Designing a minibinder against an LTXXQ motif family protein

The surface our binder covers is a largely helical face of an LTXXQ motif family protein from Prevotellaceae, where aromatic rings and methionines lie among arginines and lysines. The target sequence may represent just one domain of the protein.

Here is the target: MMKKFVMMSLLLMLTITMAAQEKFSPEKFEADLKAYISKEAGLTSQEADKVYPVFREMREKQRVVYDKIRKMGMSKPVGDAACKKAIIEYDKLNLELRQLDVTYHKKMIQVVSAAKVYEIIKAENNFHREMMKGWQRGWQRGAPRGGWQNGWQNGWQKGK

And here is the starting design, a three-helix minibinder of 64 residues: SKEFVKSVIQFLEYFQPKSMGEKAIKVYALAKEIKKTGAEDDPEAMDKLKKAIDAMFEEFNASQ

Folding the sequences together gives this model.
Amino acid sequence: MMKKFVMMSLLLMLTITMAAQEKFSPEKFEADLKAYISKEAGLTSQEADKVYPVFREMREKQRVVYDKIRKMGMSKPVGDAACKKAIIEYDKLNLELRQLDVTYHKKMIQVVSAAKVYEIIKAENNFHREMMKGWQRGWQRGAPRGGWQNGWQNGWQKGK
Amino acid sequence: SKEFVKSVIQFLEYFQPKSMGEKAIKVYALAKEIKKTGAEDDPEAMDKLKKAIDAMFEEFNASQ
Repeated sequence: MMKKFVMMSLLLMLTITMAAQEKFSPEKFEADLKAYISKEAGLTSQEADKVYPVFREMREKQRVVYDKIRKMGMSKPVGDAACKKAIIEYDKLNLELRQLDVTYHKKMIQVVSAAKVYEIIKAENNFHREMMKGWQRGWQRGAPRGGWQNGWQNGWQKGK
Repeated sequence: SKEFVKSVIQFLEYFQPKSMGEKAIKVYALAKEIKKTGAEDDPEAMDKLKKAIDAMFEEFNASQ
């Protein structure tokens, strides 16, 4: 029963966003994520309204750090000195991500129980995995030669 | 299409790379290059992007 509700929510969110516009919507993504973690962590509407702004702020700050990490991965350093600098910077950025986790998980525990924050962390990981699975199913079914744009629509509508 | 490439870029930015590996970074880099050069209608460029996406999903499957 819970798996069916989760799959239906993900299918609706992804299908409406991708199929209608061939366009990613940050607002829809955030709404879908909020709905998913609320259901998986057993949050009331009041709890979700209190904790999600904190969770979103954490993600916003982490996205800035992920941007830097992603840019580093787009080019390969050449030579030992450049590699050493890249390793030091990469490790610094990952430490920043973990510090943001610590800061914001503490804030989240102040507005909902620690047991629910624990479930929110698990739910985010599951959300990422389910999003990749949904995209993959759509991609495999609807990505013929020359039809790459439609892969997301077909797979997510059919890939239950 | 221009909207597809834009959507790939935005999705990967919001998805966040904790679970993403080297292949997803390649998809992102190719999509960014396609957008920068206006190559969304170039079949060769889009085929490269398709193959990178295929490789990203192969990496994802291996990590499960």

The binder's first helix lies against target F24, W135 and W152, and the loop after it reaches H128. Its second helix meets target R70 and M74, while its third follows the stretch from R129 to W139. All the structures and effects on binding we will see come from computation, with nothing measured. Mutations always refer to the binder, and each candidate is built from, and compared with, the best design so far.

Candidate 1. D47E leaves predicted binding essentially unchanged. Neither the aspartate nor the glutamate makes a lasting contact with the target from this spot in the third helix. We have kept the charge and lengthened a side chain outside the interface, and the starting design stays.

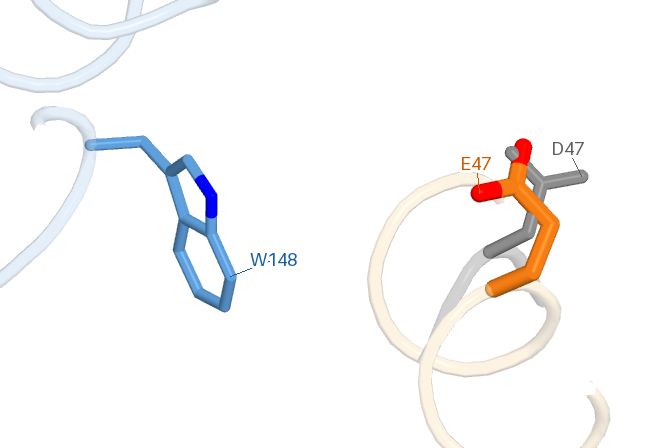
D47E near target W148, with the old side chain in gray, the new one in orange and target residues in blue. Dashes in these pictures mark polar contacts in a single prediction; the text follows the consensus of the predictions, so the two can differ.

Candidate 2. S7Y+F60Y+Q64E gives a predicted loss. In the first helix, S7 hydrogen-bonds to the backbone of target F24 and touches W152; tyrosine gives up both and rests on A19 and F24. In the third helix, Y60 keeps target R129 and M132 but loses K133. The binder's last residue only grazes the target in either form. We cannot divide the blame from this candidate alone.

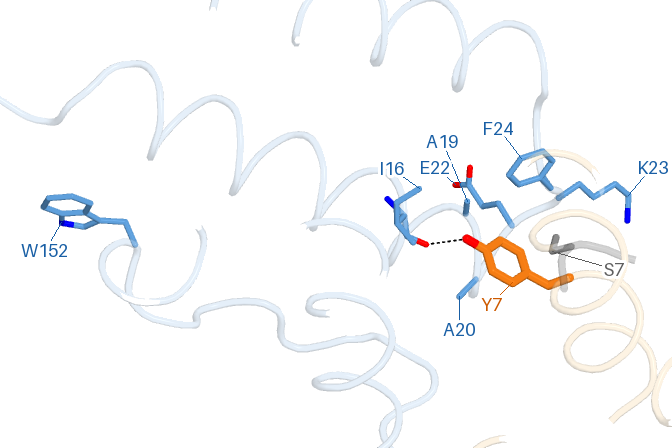
S7Y among target residues including A19, F24 and W152.

Candidate 3. S7Y by itself also comes out behind in the prediction. This time the ring touches target K23, F24 and W152, and binder K32 gains a contact with M74, but the hydrogen bond to the F24 backbone is again missing. I infer that a compact polar side chain able to reach that backbone is worth more here than added bulk.

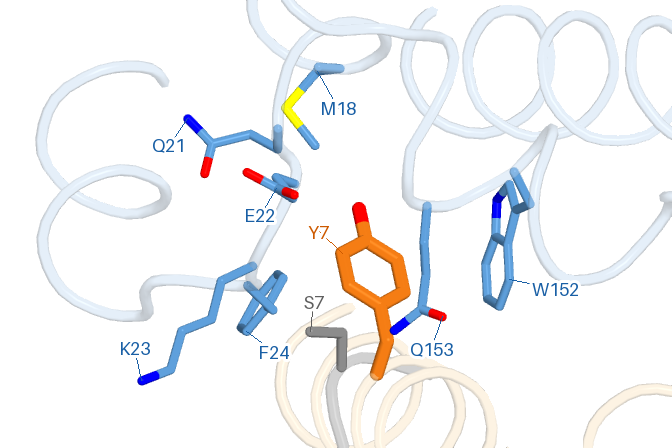
S7Y beside target K23, F24 and W152.

Candidate 4. E3R is computed to be about neutral. Near the start of the first helix, glutamate just brushes target K23, whereas arginine lies along E22 and K23. With both an acid and a base nearby, neither charge may have a clear advantage. We keep the glutamate.

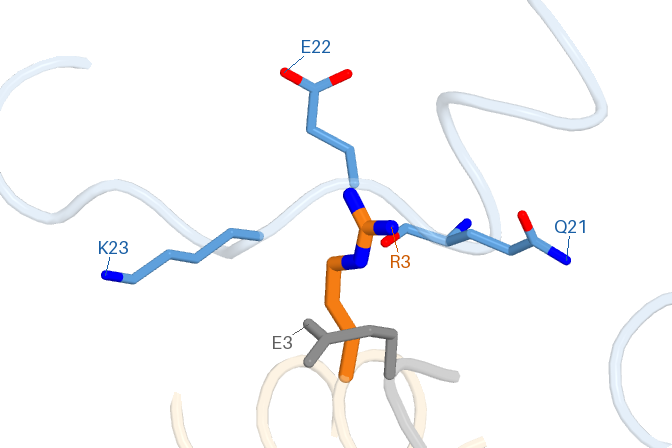
E3R alongside target Q21, E22 and K23.

Candidate 5. With F57Y, the design is less likely to bind, by the model. F57 in the third helix nestles among target M132, W135, Q136 and W139. Tyrosine loses W139, and nearby binder F60 loses K133, although new contacts form elsewhere. The difference is a single hydroxyl, which suggests that this site is particular about both shape and polarity.

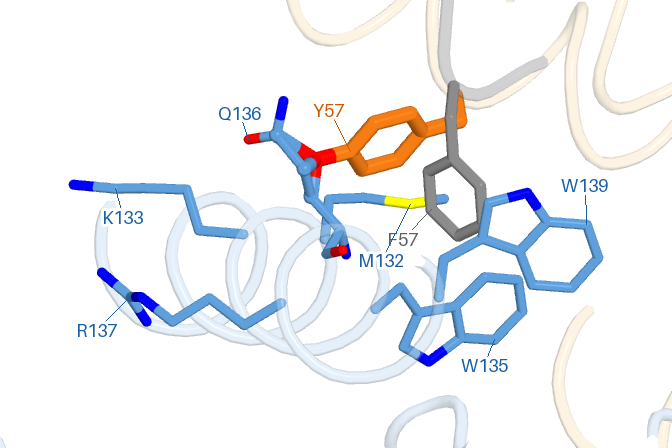
F57Y with target M132, W135, Q136 and W139.

Candidate 6. K18I makes little difference to predicted binding. The loop lysine forms a salt bridge with target D101; isoleucine instead settles against H128, R129 and M132. The binder also gains hydrogen bonds to target R70 and loses the one from its F15 backbone to H128. These exchanges may roughly cancel, and the mutation is not carried forward.

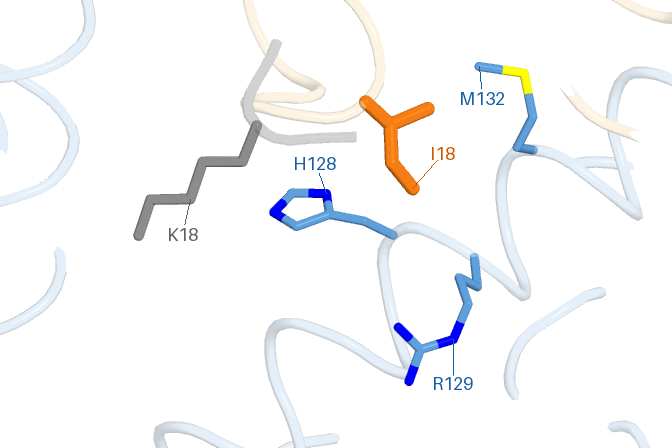
K18I by target H128, R129 and M132, with the old binder superimposed on the new pose.

Candidate 7. E3Y+L12K+F57L produces a large predicted loss. Leucine at 57 retains target M132 and Q136 but reaches neither W135 nor W139. Y3 hardly meets the target, while K12 touches W135 and makes a backbone hydrogen bond to R70. The whole binder shifts, breaking its hydrogen bonds to target F24 and R59. Losing the ring at 57 is a plausible cause, though it is not isolated here.

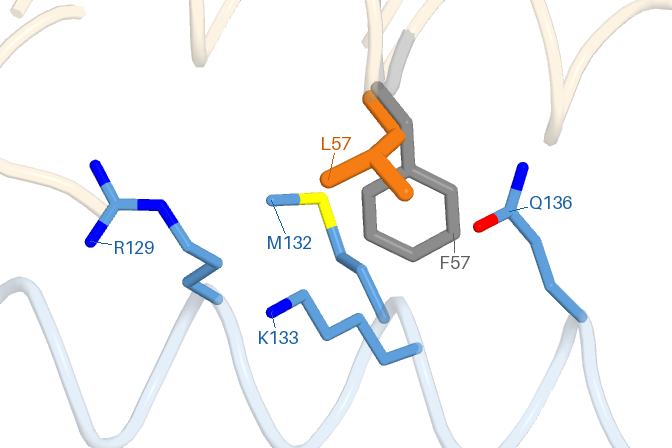
F57L near target M132 and Q136, with the old binder overlaid on the new pose.

Candidate 8. D54W is a poorer predicted binder. The aspartate in the third helix hydrogen-bonds to target W139, presumably accepting from the indole NH. Tryptophan spreads over Q136, W139 and Q140 without that bond, and binder F60 slips off K133. Broader coverage apparently does not repay the loss of a well-placed polar contact.

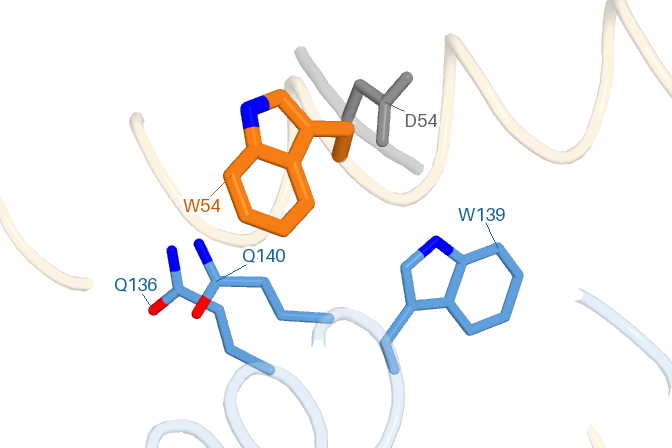
D54W against target Q136, W139 and Q140.

Candidate 9. L12M+E13Y+F60A falls far behind in the prediction. In the first helix, M12 leans on target W135, and Y13 contacts R63 and D67, removing a like-charge pairing with D67. Alanine at 60, however, gives up all the contact that phenylalanine makes with R129, M132 and K133, and binder Q16 loses its hydrogen bond to R59. I suspect the missing ring most, but the mutations come together.

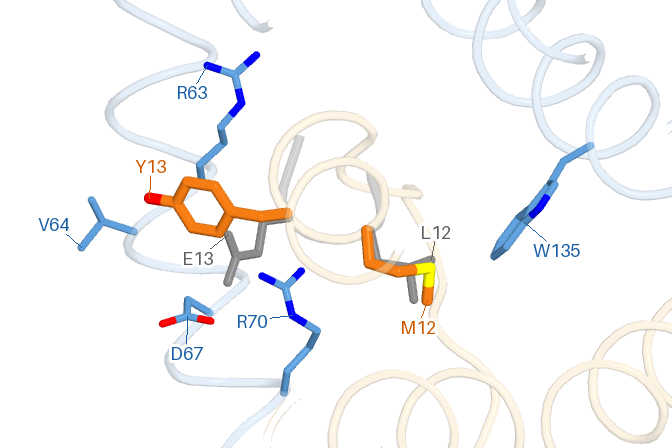
E13Y and L12M with target R63, D67, R70 and W135.

Candidate 10. Y14H brings a predicted gain. At the end of the first helix, histidine keeps tyrosine's contacts with target F24, P26 and F29 and its backbone hydrogen bond to R59, while letting go of R63. Binder Q10 now reaches P26, F11 reaches F29 and the S1 backbone bonds to Q149, though the F15 bond to H128 disappears. The smaller ring may let the helix seat better. This becomes the best design so far.

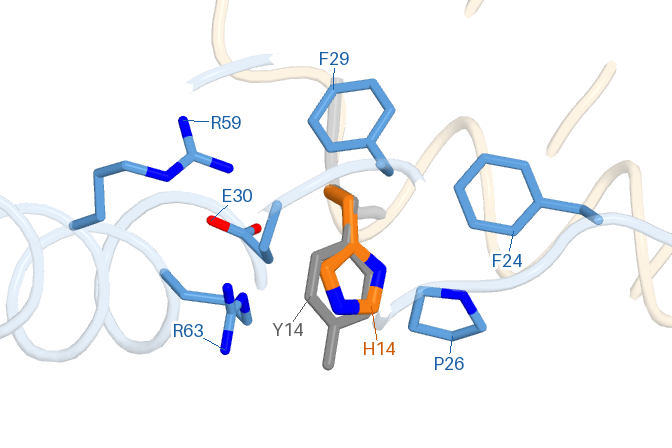
Y14H among target F24, P26, F29, R59 and R63.

Candidate 11. F57N, made on this new background, is computed to be strongly unfavorable. Asparagine hydrogen-bonds to target W135, and its backbone to Q136, but it no longer covers M132 or W139. The start of the binder's first helix also loses Q149 and W152. Polar bonds seem a poor substitute for a broad nonpolar ring in this site.

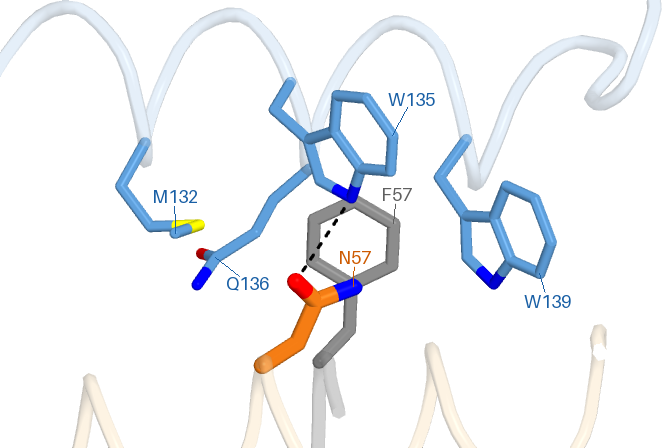
F57N facing target M132, W135, Q136 and W139.

Candidate 12. V8I+D54H+F57H is much less likely to bind, by the model. I8 keeps target W135 but loses W152, and H54 forfeits the hydrogen bond to W139 with nothing in return. H57 touches the same residues as phenylalanine, so any cost there might come from its smaller, more polar ring. No single mutation can be held responsible.

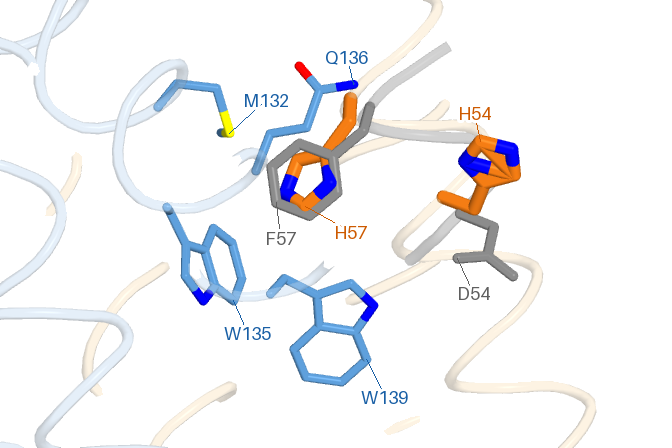
F57H and D54H near target M132, W135, Q136 and W139.

Candidate 13. K23E comes out level in the prediction. This is the binder's own K23, in the second helix, and neither side chain holds a contact with the target. Binder Q16 loses a hydrogen bond to target R59, with little apparent effect. The reversed charge seems tolerated, but we keep the lysine.

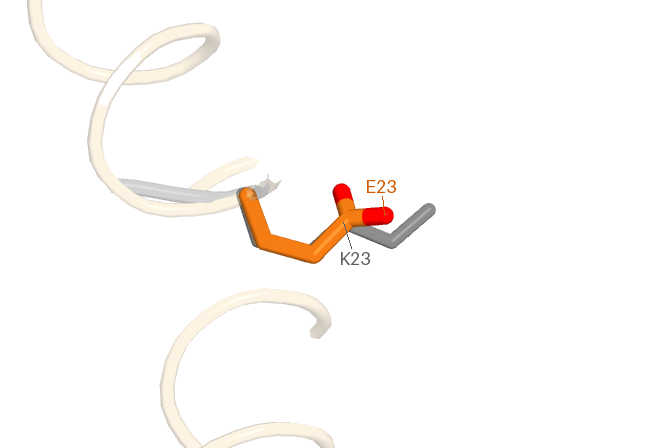
K23E, with no target residue near enough to be drawn.

Candidate 14. For F57K, the predicted loss is large. Lysine still touches target M132 and Q136 but leaves W135 and W139, and the first helix again loses Q149 and W152. A flexible, charged chain probably cannot replace a flat hydrophobic face. That reading agrees with the other substitutions here, each of which adds polarity or removes the ring.

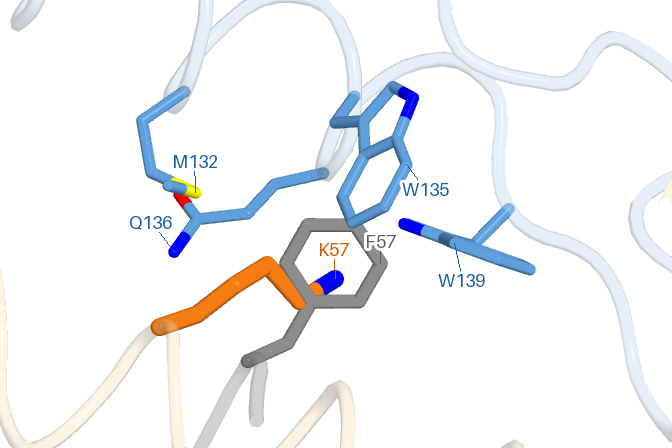
F57K beside target M132, W135, Q136 and W139.

Candidate 15. E3F+V8W+E13D is computed to be unfavorable. F3 touches target K23, just as glutamate does. W8 keeps W135 but loses W152, despite its size. D13 turns a contact with target R70 into a salt bridge, yet sits close to the like charge of D67. Crowding at position 8 or that repulsion could contribute, but the contacts do not settle it.

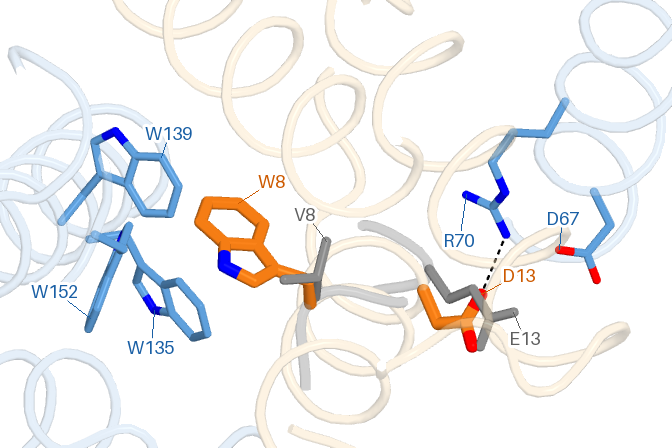
E13D and V8W with target D67, R70, W135 and W152.

Candidate 16. S7N+F15N+K18P comes out ahead in the prediction. N7 gives up target W152 but hydrogen-bonds to the backbone of E22 as well as F24. In the loop, N15 trades M132 for F29 and bonds to both the backbone and side chain of H128. P18 abandons the D101 salt bridge, escapes the like charge of R98 and lies against H128 and M132. Binder F11 also gains M132, and M20 gains I69 and R70. Added hydrogen bonds and a stiffer loop could both help, so the credit stays shared. All three mutations join Y14H in the best design so far.

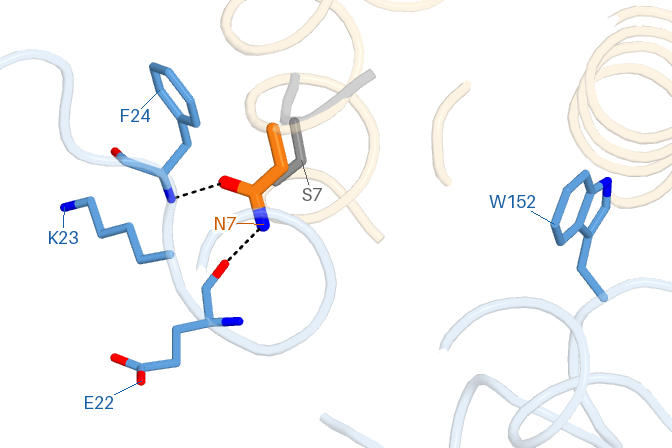
S7N next to target E22, K23, F24 and W152.

Candidate 17. F4M+L12S+N61G is a far poorer predicted binder. F4 spans target W139 and W152; methionine keeps W139 but exchanges W152 for G146. S12 loses the backbone hydrogen bond to target R70, and G61 loses the bond to Q136. Glycine may also loosen the end of the third helix. Each mutation removes something, and their costs cannot be separated.

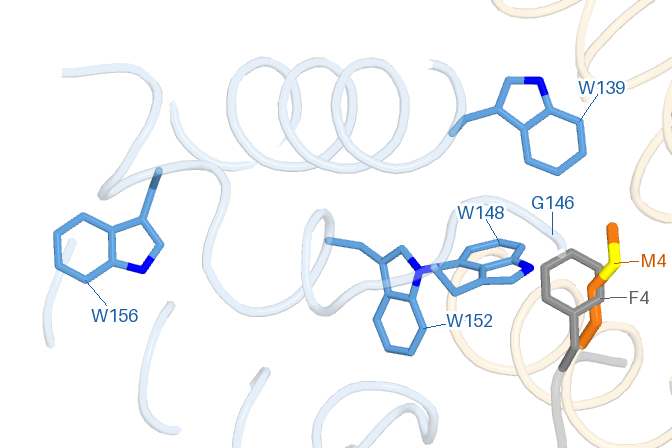
F4M among target W139, G146, W148 and W152.

Candidate 18. F11L results in a predicted loss. From the middle of the first helix, phenylalanine bridges target F24, M131, M132 and W135. Leucine holds F24 and W135 but misses both methionines, and binder I53 loses W135. Although binder N15 picks up M131, the smaller side chain appears to underfill this hydrophobic site.

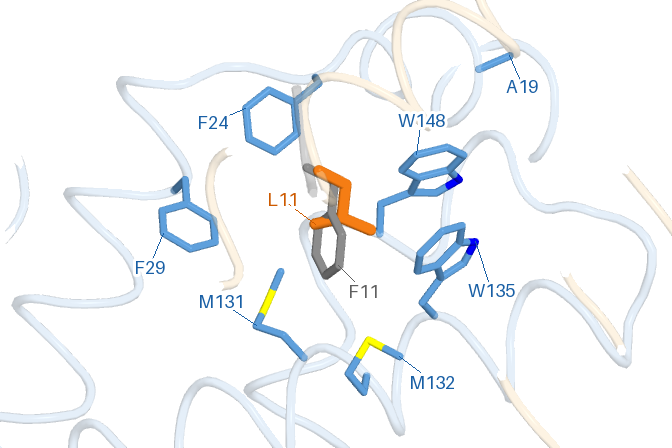
F11L surrounded by target residues including F24, M131, M132 and W135.

The best design overall is therefore candidate 16, carrying S7N+Y14H+F15N+K18P. It shows a large predicted gain over the start, and the model is confident in its interface.

Its sequence is: SKEFVKNVIQFLEHNQPPSMGEKAIKVYALAKEIKKTGAEDDPEAMDKLKKAIDAMFEEFNASQ

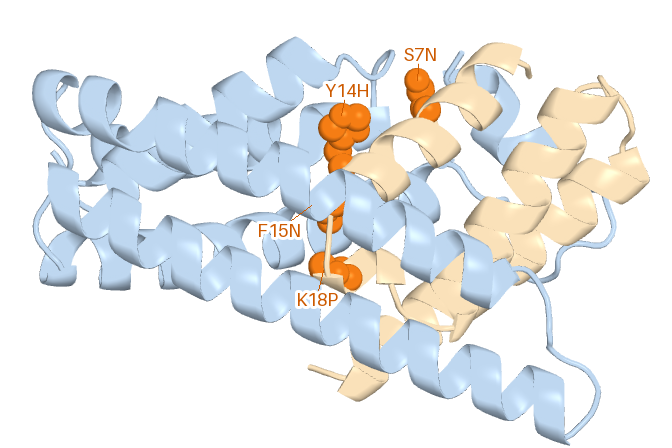
The final complex, with the target in pale blue, the binder in pale orange and the side chains that differ from the start as orange spheres.

So what does this target want from a binder? The predictions favor phenylalanine at binder positions 11 and 57, covering the hydrophobic patch that includes target M132 and W135. They also support keeping F4 against W139 and W152, and F60 along R129, M132 and K133, although those positions change only in combination with others.

Around that core, the predictions favor compact polar side chains with definite partners: asparagine or serine at 7 for the target's F24 backbone, aspartate at 54 for W139, and histidine at 14 beside F24, P26 and F29. Asparagine at 15 and proline at 18, both against target H128, are favored as a set with N7.

By the model, we should avoid trading the hydrogen bonds at 7 or 54 for bulky aromatics, shrinking the side chain at 11, or making 57 polar or charged. The swaps at 23 and 47, away from the interface, and the charge reversal at 3, on its edge, offer little predicted benefit.